An antibody Fv against a Fido domain-containing protein

The target was a Fido domain-containing protein with this sequence: MPEGLTLAEVLELHDRQIARYGGSSGLREPGLLESALAQPTQELFGQARYPSVPAQAAAYLYFISRAHAFVDANKRTALNCALVWLALHGLRLTLTPDEVFDLTLQVAQGHFSLGEVIERFEGAT

The starting design was an antibody Fv: VH: QVQLVQSGAEVKKPGASVKVSCKASGYTSANYATGWFRQAPGQGLEWIGDINTKRGHINYNEIFKGKATMTADTSTNTAYMELSSLRSEDTAVYYCSRDFLFDSGPYWGQGTLVTVSS VL: DIQMTQRPDSLSASVGDRVTMSCKSSQSLPFLDGDFDALTWYQQKPGQPPKLLIYWARYRQSGVPDRFSGSGSGTDFTFTISSLQPEDIATYYCQNNLGIPPTFGQGTKVEIK

Predicted starting complex, target first:
Amino acid sequence: MPEGLTLAEVLELHDRQIARYGGSSGLREPGLLESALAQPTQELFGQARYPSVPAQAAAYLYFISRAHAFVDANKRTALNCALVWLALHGLRLTLTPDEVFDLTLQVAQGHFSLGEVIERFEGAT
Amino acid sequence: QVQLVQSGAEVKKPGASVKVSCKASGYTSANYATGWFRQAPGQGLEWIGDINTKRGHINYNEIFKGKATMTADTSTNTAYMELSSLRSEDTAVYYCSRDFLFDSGPYWGQGTLVTVSS
Amino acid sequence: DIQMTQRPDSLSASVGDRVTMSCKSSQSLPFLDGDFDALTWYQQKPGQPPKLLIYWARYRQSGVPDRFSGSGSGTDFTFTISSLQPEDIATYYCQNNLGIPPTFGQGTKVEIK
Repeated sequence: MPEGLTLAEVLELHDRQIARYGGSSGLREPGLLESALAQPTQELFGQARYPSVPAQAAAYLYFISRAHAFVDANKRTALNCALVWLALHGLRLTLTPDEVFDLTLQVAQGHFSLGEVIERFEGAT
Repeated sequence: QVQLVQSGAEVKKPGASVKVSCKASGYTSANYATGWFRQAPGQGLEWIGDINTKRGHINYNEIFKGKATMTADTSTNTAYMELSSLRSEDTAVYYCSRDFLFDSGPYWGQGTLVTVSS
Repeated sequence: DIQMTQRPDSLSASVGDRVTMSCKSSQSLPFLDGDFDALTWYQQKPGQPPKLLIYWARYRQSGVPDRFSGSGSGTDFTFTISSLQPEDIATYYCQNNLGIPPTFGQGTKVEIK
């Protein structure tokens, strides 16, 4: 089974956002981030909790953006993790940049359930 | 849909200054950086710098430090780039861009031609 | 700074032709242990701003036609138009997006015979 994104990989994606676009670096809640990273590829009783790659990418967006583990750039890091996960599996999100930005903002604000985010990702890959 | 609209063309004499504006509409979150680029006639693109007005983060290309000054007005959602001590080699089209999710800006202004001639 | 060198400076081809061009960087552009390359391809038509086509060396931006593709890794990158169309007349630029400053190649101008 493919392993999920590592803490080191997610920290590199975060560092790129800070270096390019600014914001305060820092990981306030490493335990919250580690918990969020465990969710997308979780298995329960040998069964994948999120069985499709788009569902796993949606889970990365959802859990990382809502964990608020970083000082800054939580939303952009969450989205980059989701997009990287799709790319690693040969998939692309067909949403426009505006649509992706709006979805990410609304997920972070708690306006979508995880199931709704999964439906969007599965319908847009 | 983000749209970036720049101020109109300028003709300046050597030694003058010019200030180009870039007004954004649509999803214009203050957490995105506005980038500035120039393109001399028949030449490629050259990065001037980036500004994120809400966070106060600014990066300049070293060759434009002291030459370019980037500012922004969040109340009007407008970024500005001022070039001082203009020389004929500063003749170029100046572009603003809004960086986005892929470390590259998919949104660009229409360009502002600045002509410096004696 | 990372230097970006494009070849050829210009090319002329017929509608329907496969067109390729290269971009070489003065150093590699990797992130995430080299799984990705921080290289972007832009199209610029006369009198227009650049338009992003390819990010991370090989991934098409949403809404970009399938005939456009990118490949390569390390320091050697290729951009391909599989079947040239009249609306593809433009200059194409590669850009280093690894760090600061982002730097551009000098461009490859594509014309129709």

All structures and outcomes here were computed, and none was tested by experiment. Numbering is sequential along each chain; binder residues are labelled heavy-chain or light-chain, and unlabelled residues are the target's.

The Fv lay across a largely helical surface. Its third heavy-chain loop reached from Arg16, Arg20 and Tyr21 across to Pro97, Asp98 and Phe101. The first two light-chain loops covered a hydrophobic patch formed by Leu13, Val84, Ala87 and Leu88.

The first design carried light-chain F36M, replacing a ring in the first loop that rested on Val84, Ala87 and Leu88. The prediction was that this weakened binding. No reliable pose emerged. Methionine is hydrophobic but flexible, and may have covered these small side chains less well than a flat ring.

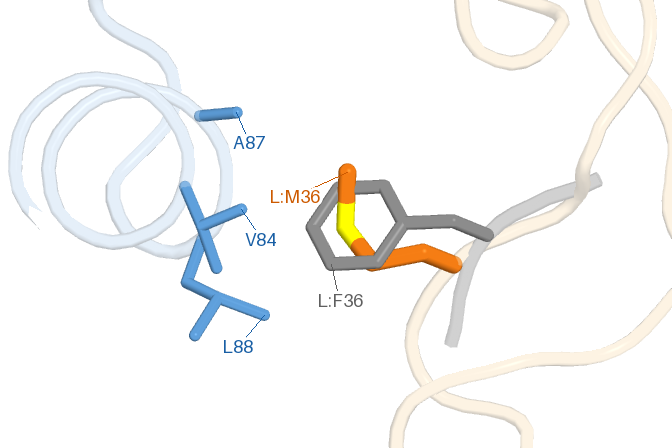
Light-chain F36M beside Val84, Ala87 and Leu88, with the old side chain gray, the new one orange and target residues blue. The close-ups each come from a single predicted structure, whose polar contacts are dashed; some don't hold up in repeat predictions, and the text doesn't count them.

Light-chain L32R changed a leucine in the same loop that touched Glu9, Glu12, Leu13 and Val84, its backbone hydrogen-bonded to Glu12. It yielded a far looser predicted binder, which could not be placed with confidence. Although the glutamates might seem to invite arginine, the position probably needed a nonpolar group against Leu13 and Val84.

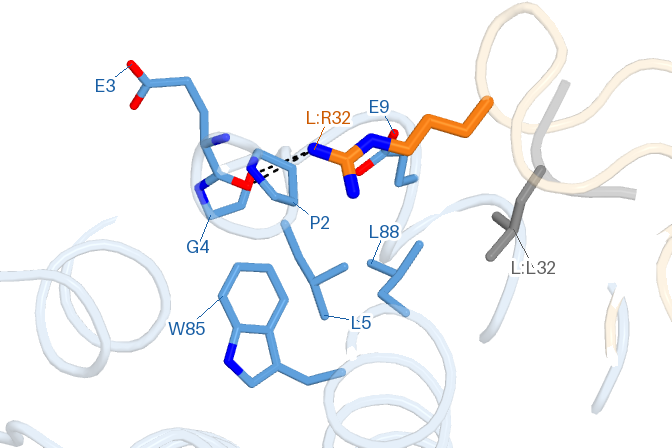
Light-chain L32R near Glu9, Trp85 and Leu88.

Next came heavy-chain D99Y + light-chain S62M. The aspartate, in the third loop, formed a salt bridge with Arg20 and lay against Tyr21; the serine hydrogen-bonded to the backbone of Leu95. In a word, the forecast was worse. The pose was uncertain, and the loss of either polar interaction could have been responsible.

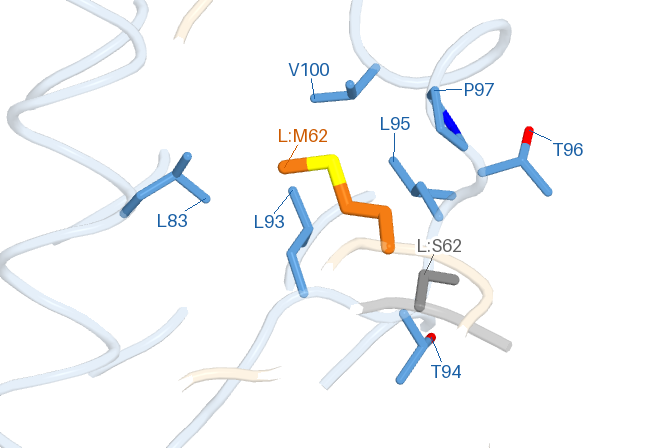
Light-chain S62M near Thr94, Leu95 and Thr96.

Heavy-chain F100P replaced a third-loop ring lying on Pro97 and Phe101. Binding was expected to strengthen, and this design became the running best. The proline kept the Phe101 contact, while neighboring heavy-chain Leu101 left Leu79 and gained Lys75, Phe101 and Thr104. Proline restricts the backbone, and may have held the loop in a shape that seated its neighbor better.

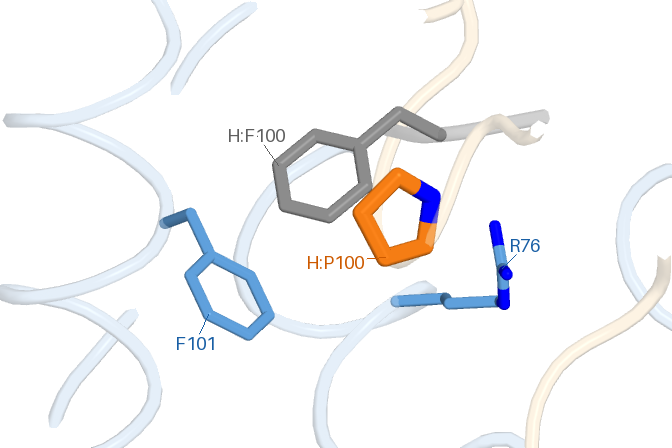
Heavy-chain F100P near Arg76 and Phe101, with the old binder laid onto the new pose.

Heavy-chain D99W + F102M altered the aspartate that engaged Arg20 and Tyr21, together with a phenylalanine touching Leu79, Pro97 and Val100. The pair gave a much looser binder in the model, with no dependable pose. Tryptophan could not keep the salt bridge and may have crowded the loop, though its effect was not separated from the methionine's.

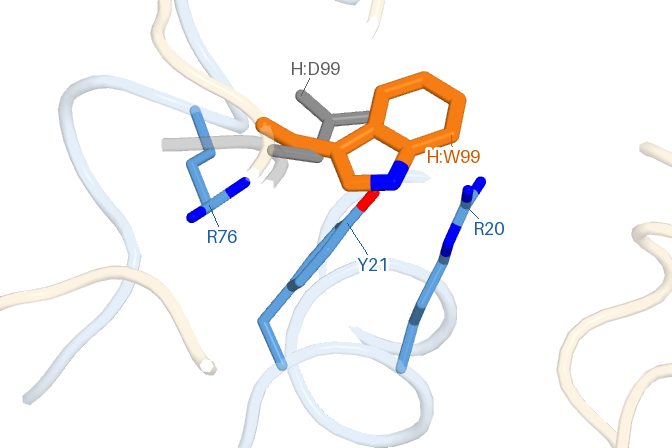
Heavy-chain D99W near Arg20, Tyr21 and Arg76, superposed on the earlier pose.

Heavy-chain Y107G removed a side chain at the end of the third loop that lay on Pro97 and Asp98 and hydrogen-bonded to the latter. The computed verdict was far worse. No convincing pose was found. Glycine offers neither ring nor hydroxyl, and its flexibility may also have loosened the loop.

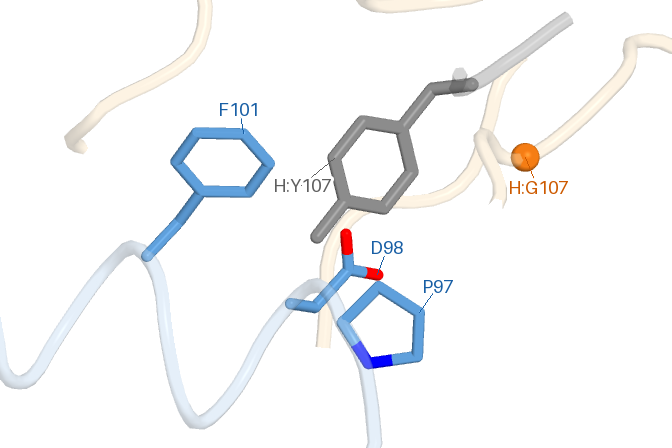
Heavy-chain Y107G near Pro97, Asp98 and Phe101.

Heavy-chain L101Y + light-chain A38Y introduced two tyrosines. The leucine had contacted Lys75, Arg76, Phe101 and Thr104, whereas the alanine only grazed Arg16. Binding was predicted to strengthen greatly, and both were carried forward. Heavy-chain Tyr101 lay against Tyr21, Arg76 and Phe101, with backbone hydrogen bonds to Gln17 and Asn80. Light-chain Tyr38 rested on Arg16, which light-chain Phe31 released, and the third light-chain loop gained contacts with Arg16 and Arg20. Aromatic faces pair well with arginines and other rings, which may explain the gain, but neither replacement was tried alone.

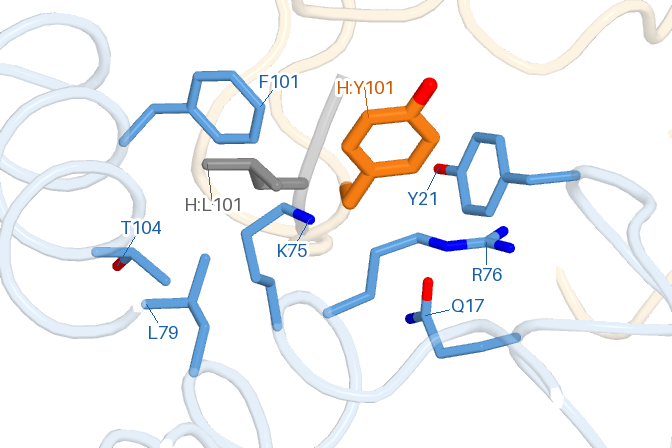
Heavy-chain L101Y among Gln17, Tyr21, Arg76 and Phe101.

Heavy-chain N31D + A33L + F102T changed two first-loop residues, which touched Phe101 and Tyr21 respectively, and the ring lying on Leu79, Leu83, Pro97 and Val100. Applied to the running best, they yielded a tighter modelled binder and were kept. The aspartate met Leu105, the leucine stayed on Tyr21, and the threonine retained Leu79 and Leu83. Heavy-chain Arg98 gained a salt bridge with Asp98, although some aromatic contacts nearby were lost. That bridge or fuller coverage of Tyr21 may have helped, but no single replacement could be credited.

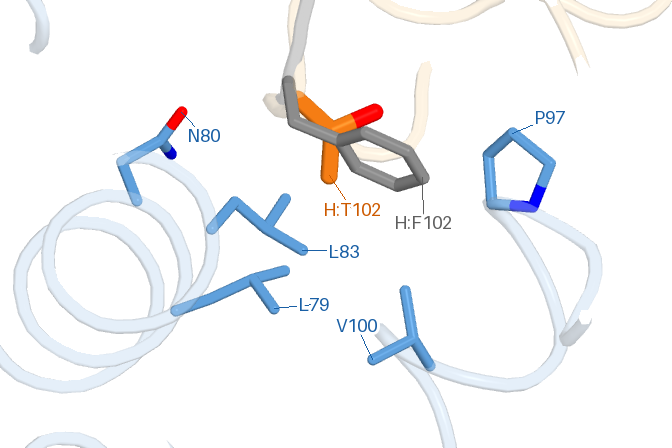
Heavy-chain F102T near Leu79, Leu83, Pro97 and Val100.

Light-chain F36L returned to the ring spanning Val84, Ala87 and Leu88. In short, the prediction was far worse. Leucine reached Val84 and Leu88 but missed Ala87, and several heavy-chain contacts shifted. Together with the methionine result, this suggested that the patch needed the breadth of a ring as well as hydrophobicity.

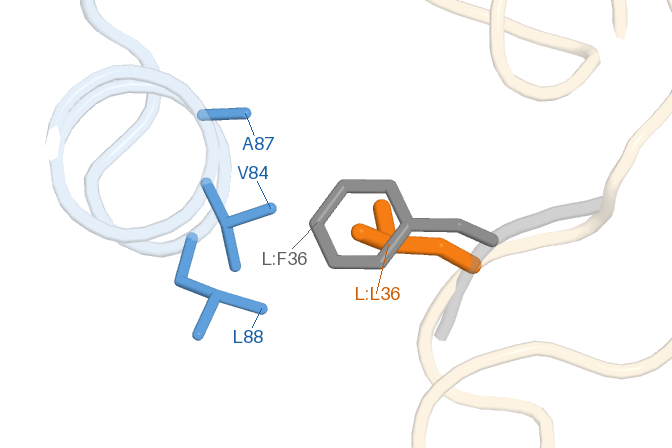
Light-chain F36L beside Val84, Ala87 and Leu88.

Heavy-chain S104N + light-chain F36L paired that replacement with one at a third-loop serine that scarcely reached Pro97. Binding was expected to weaken sharply. The asparagine only brushed Leu83 and Pro97, and the leucine held no consistent contact. Losing the ring was probably enough to explain the result.

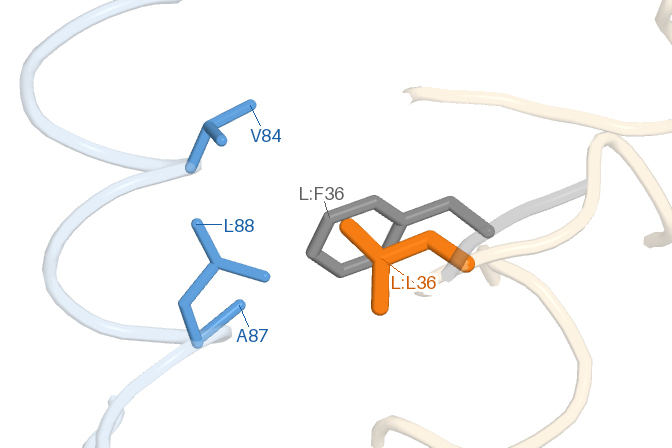
Light-chain F36L with Val84, Ala87 and Leu88.

Heavy-chain Y27W + Y101F + Y107W exchanged three tyrosines. The first touched Asp102, the second lay among Tyr21, Arg76 and Phe101, and the third rested on Asp98 and hydrogen-bonded to Thr96. The result was a looser predicted binder. The phenylalanine preserved its predecessor's contacts, while heavy-chain Trp27 moved to Asp98 and heavy-chain Trp107 hardly reached it. The Thr96 hydrogen bond and the Asp98 salt bridge both disappeared, so disturbance of this polar edge seemed the likelier cause.

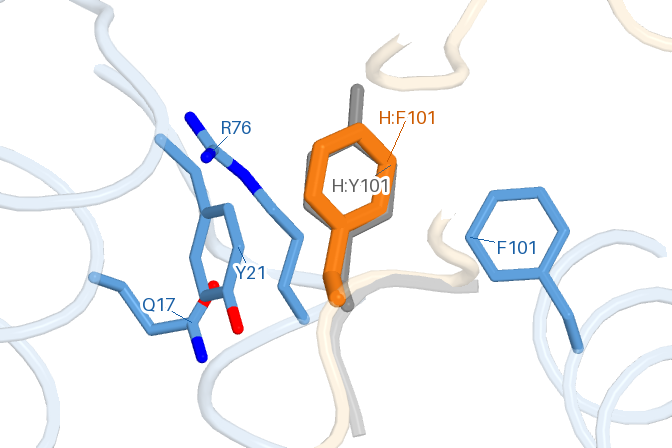
Heavy-chain Y101F among Gln17, Tyr21, Arg76 and Phe101.

Light-chain Y59V shortened a second-loop residue that covered Ala87. The computed outcome, put simply, was worse. Valine made only a glancing contact, probably for lack of reach. Farther away, heavy-chain His57 lost its hydrogen bond to Asp72, and heavy-chain Arg55 came near the like charge of Arg76.

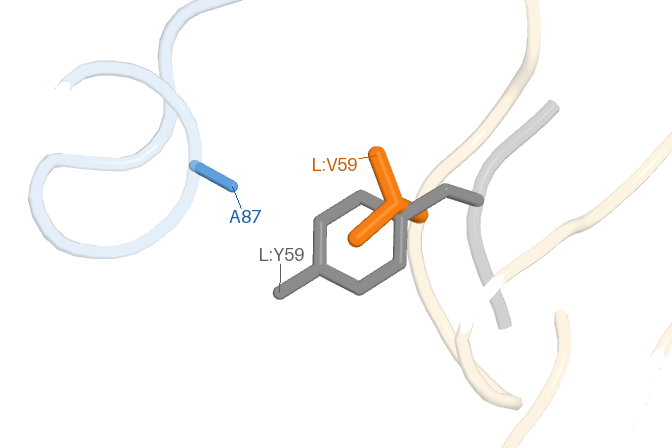
Light-chain Y59V beside Ala87.

Heavy-chain D31F + Y101V + light-chain L98Q changed the aspartate on Leu105, the tyrosine among Tyr21, Arg76 and Phe101, and a third-loop leucine whose backbone bonded to Arg16. The model indicated much weaker binding and offered no trustworthy pose. Valine was plausibly too short for the tyrosine's site, though the other replacements may have contributed.

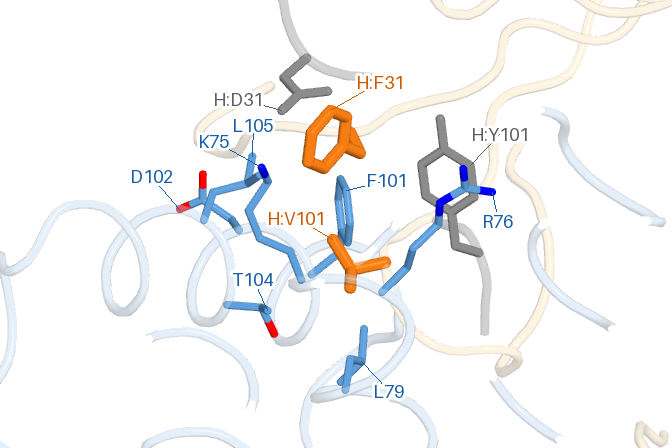
Heavy-chain Y101V + D31F near Arg76, Phe101 and Leu105, superposed on the earlier pose.

Heavy-chain Y101R + S104G + light-chain P102S altered the same tyrosine, the serine grazing Pro97, and a proline resting on Arg20. This combination produced a far looser predicted binder whose placement was unresolved. Arginine would have brought positive charge close to Arg76, and the other two replacements could have made their loops more mobile.

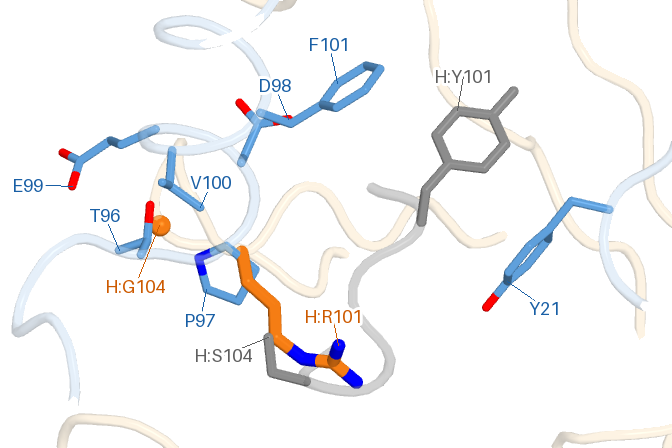
Heavy-chain Y101R + S104G near Tyr21, Pro97 and Phe101, superposed on the earlier pose.

Heavy-chain S29Y + light-chain F36L enlarged a first-loop serine at the fringe of Leu105 and replaced the ring on Val84, Ala87 and Leu88. The forecast came to much worse. With no firm pose, the tyrosine's role was unclear, but it evidently did not offset the leucine.

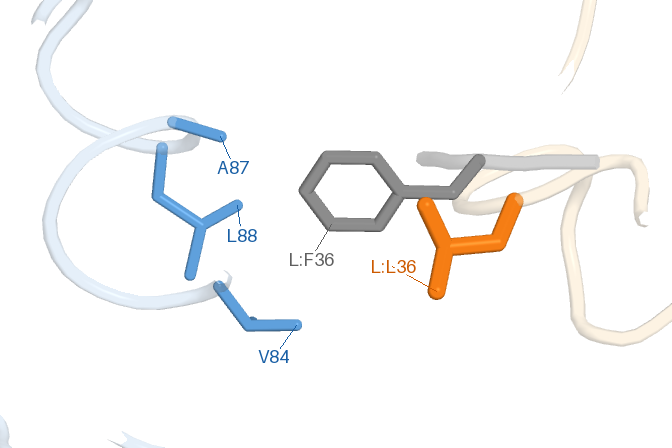
Light-chain F36L near Val84, Ala87 and Leu88, superposed on the earlier pose.

Heavy-chain D99A + light-chain F36L trimmed the aspartate, which by then lay against Tyr21 without its salt bridge, and replaced the same ring. Binding was predicted to weaken greatly, and no pose was secure. Since the leucine alone had been costly, little could be inferred about the alanine.

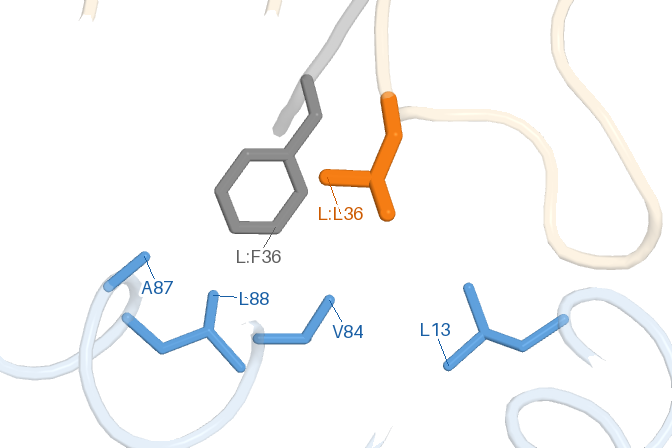
Light-chain F36L near Leu13, Val84, Ala87 and Leu88, superposed on the earlier pose.

The best design overall carried heavy-chain N31D + A33L + F100P + L101Y + F102T and light-chain A38Y. Its interface was modelled with confidence, and its predicted binding was far better than the starting design's. Its sequence was: VH: QVQLVQSGAEVKKPGASVKVSCKASGYTSADYLTGWFRQAPGQGLEWIGDINTKRGHINYNEIFKGKATMTADTSTNTAYMELSSLRSEDTAVYYCSRDPYTDSGPYWGQGTLVTVSS VL: DIQMTQRPDSLSASVGDRVTMSCKSSQSLPFLDGDFDYLTWYQQKPGQPPKLLIYWARYRQSGVPDRFSGSGSGTDFTFTISSLQPEDIATYYCQNNLGIPPTFGQGTKVEIK

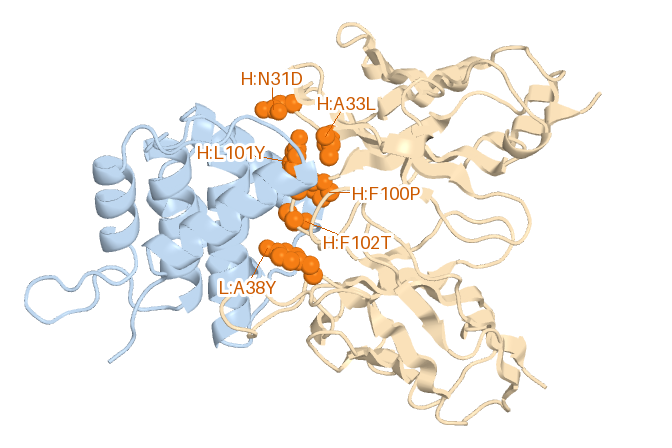
The final complex, with the target pale blue, the binder pale orange and side chains that differ from the start as orange spheres.

The predictions favored broad nonpolar coverage of the patch around Val84, Ala87 and Leu88, supplied by light-chain Leu32, Phe36 and Tyr59. In the third heavy-chain loop they favored a rigid Pro100 followed by an aromatic ring among the target's Tyr21, Arg76 and Phe101, and they accepted a small threonine against Leu79 and Leu83. At the target's Arg16 and Arg20, the best design offered heavy-chain Asp103 and Asp50 as charge partners, with light-chain Tyr38 against Arg16. At Thr96 and Asp98, it offered heavy-chain Tyr107 and Arg98.

The clearest things to avoid, by prediction, were an aliphatic side chain at light-chain 36, arginine at light-chain 32, a short side chain at light-chain 59 and glycine at heavy-chain 107. Replacing heavy-chain Asp99 or putting valine or arginine at heavy-chain 101 also fared poorly, although that evidence came only from combined replacements.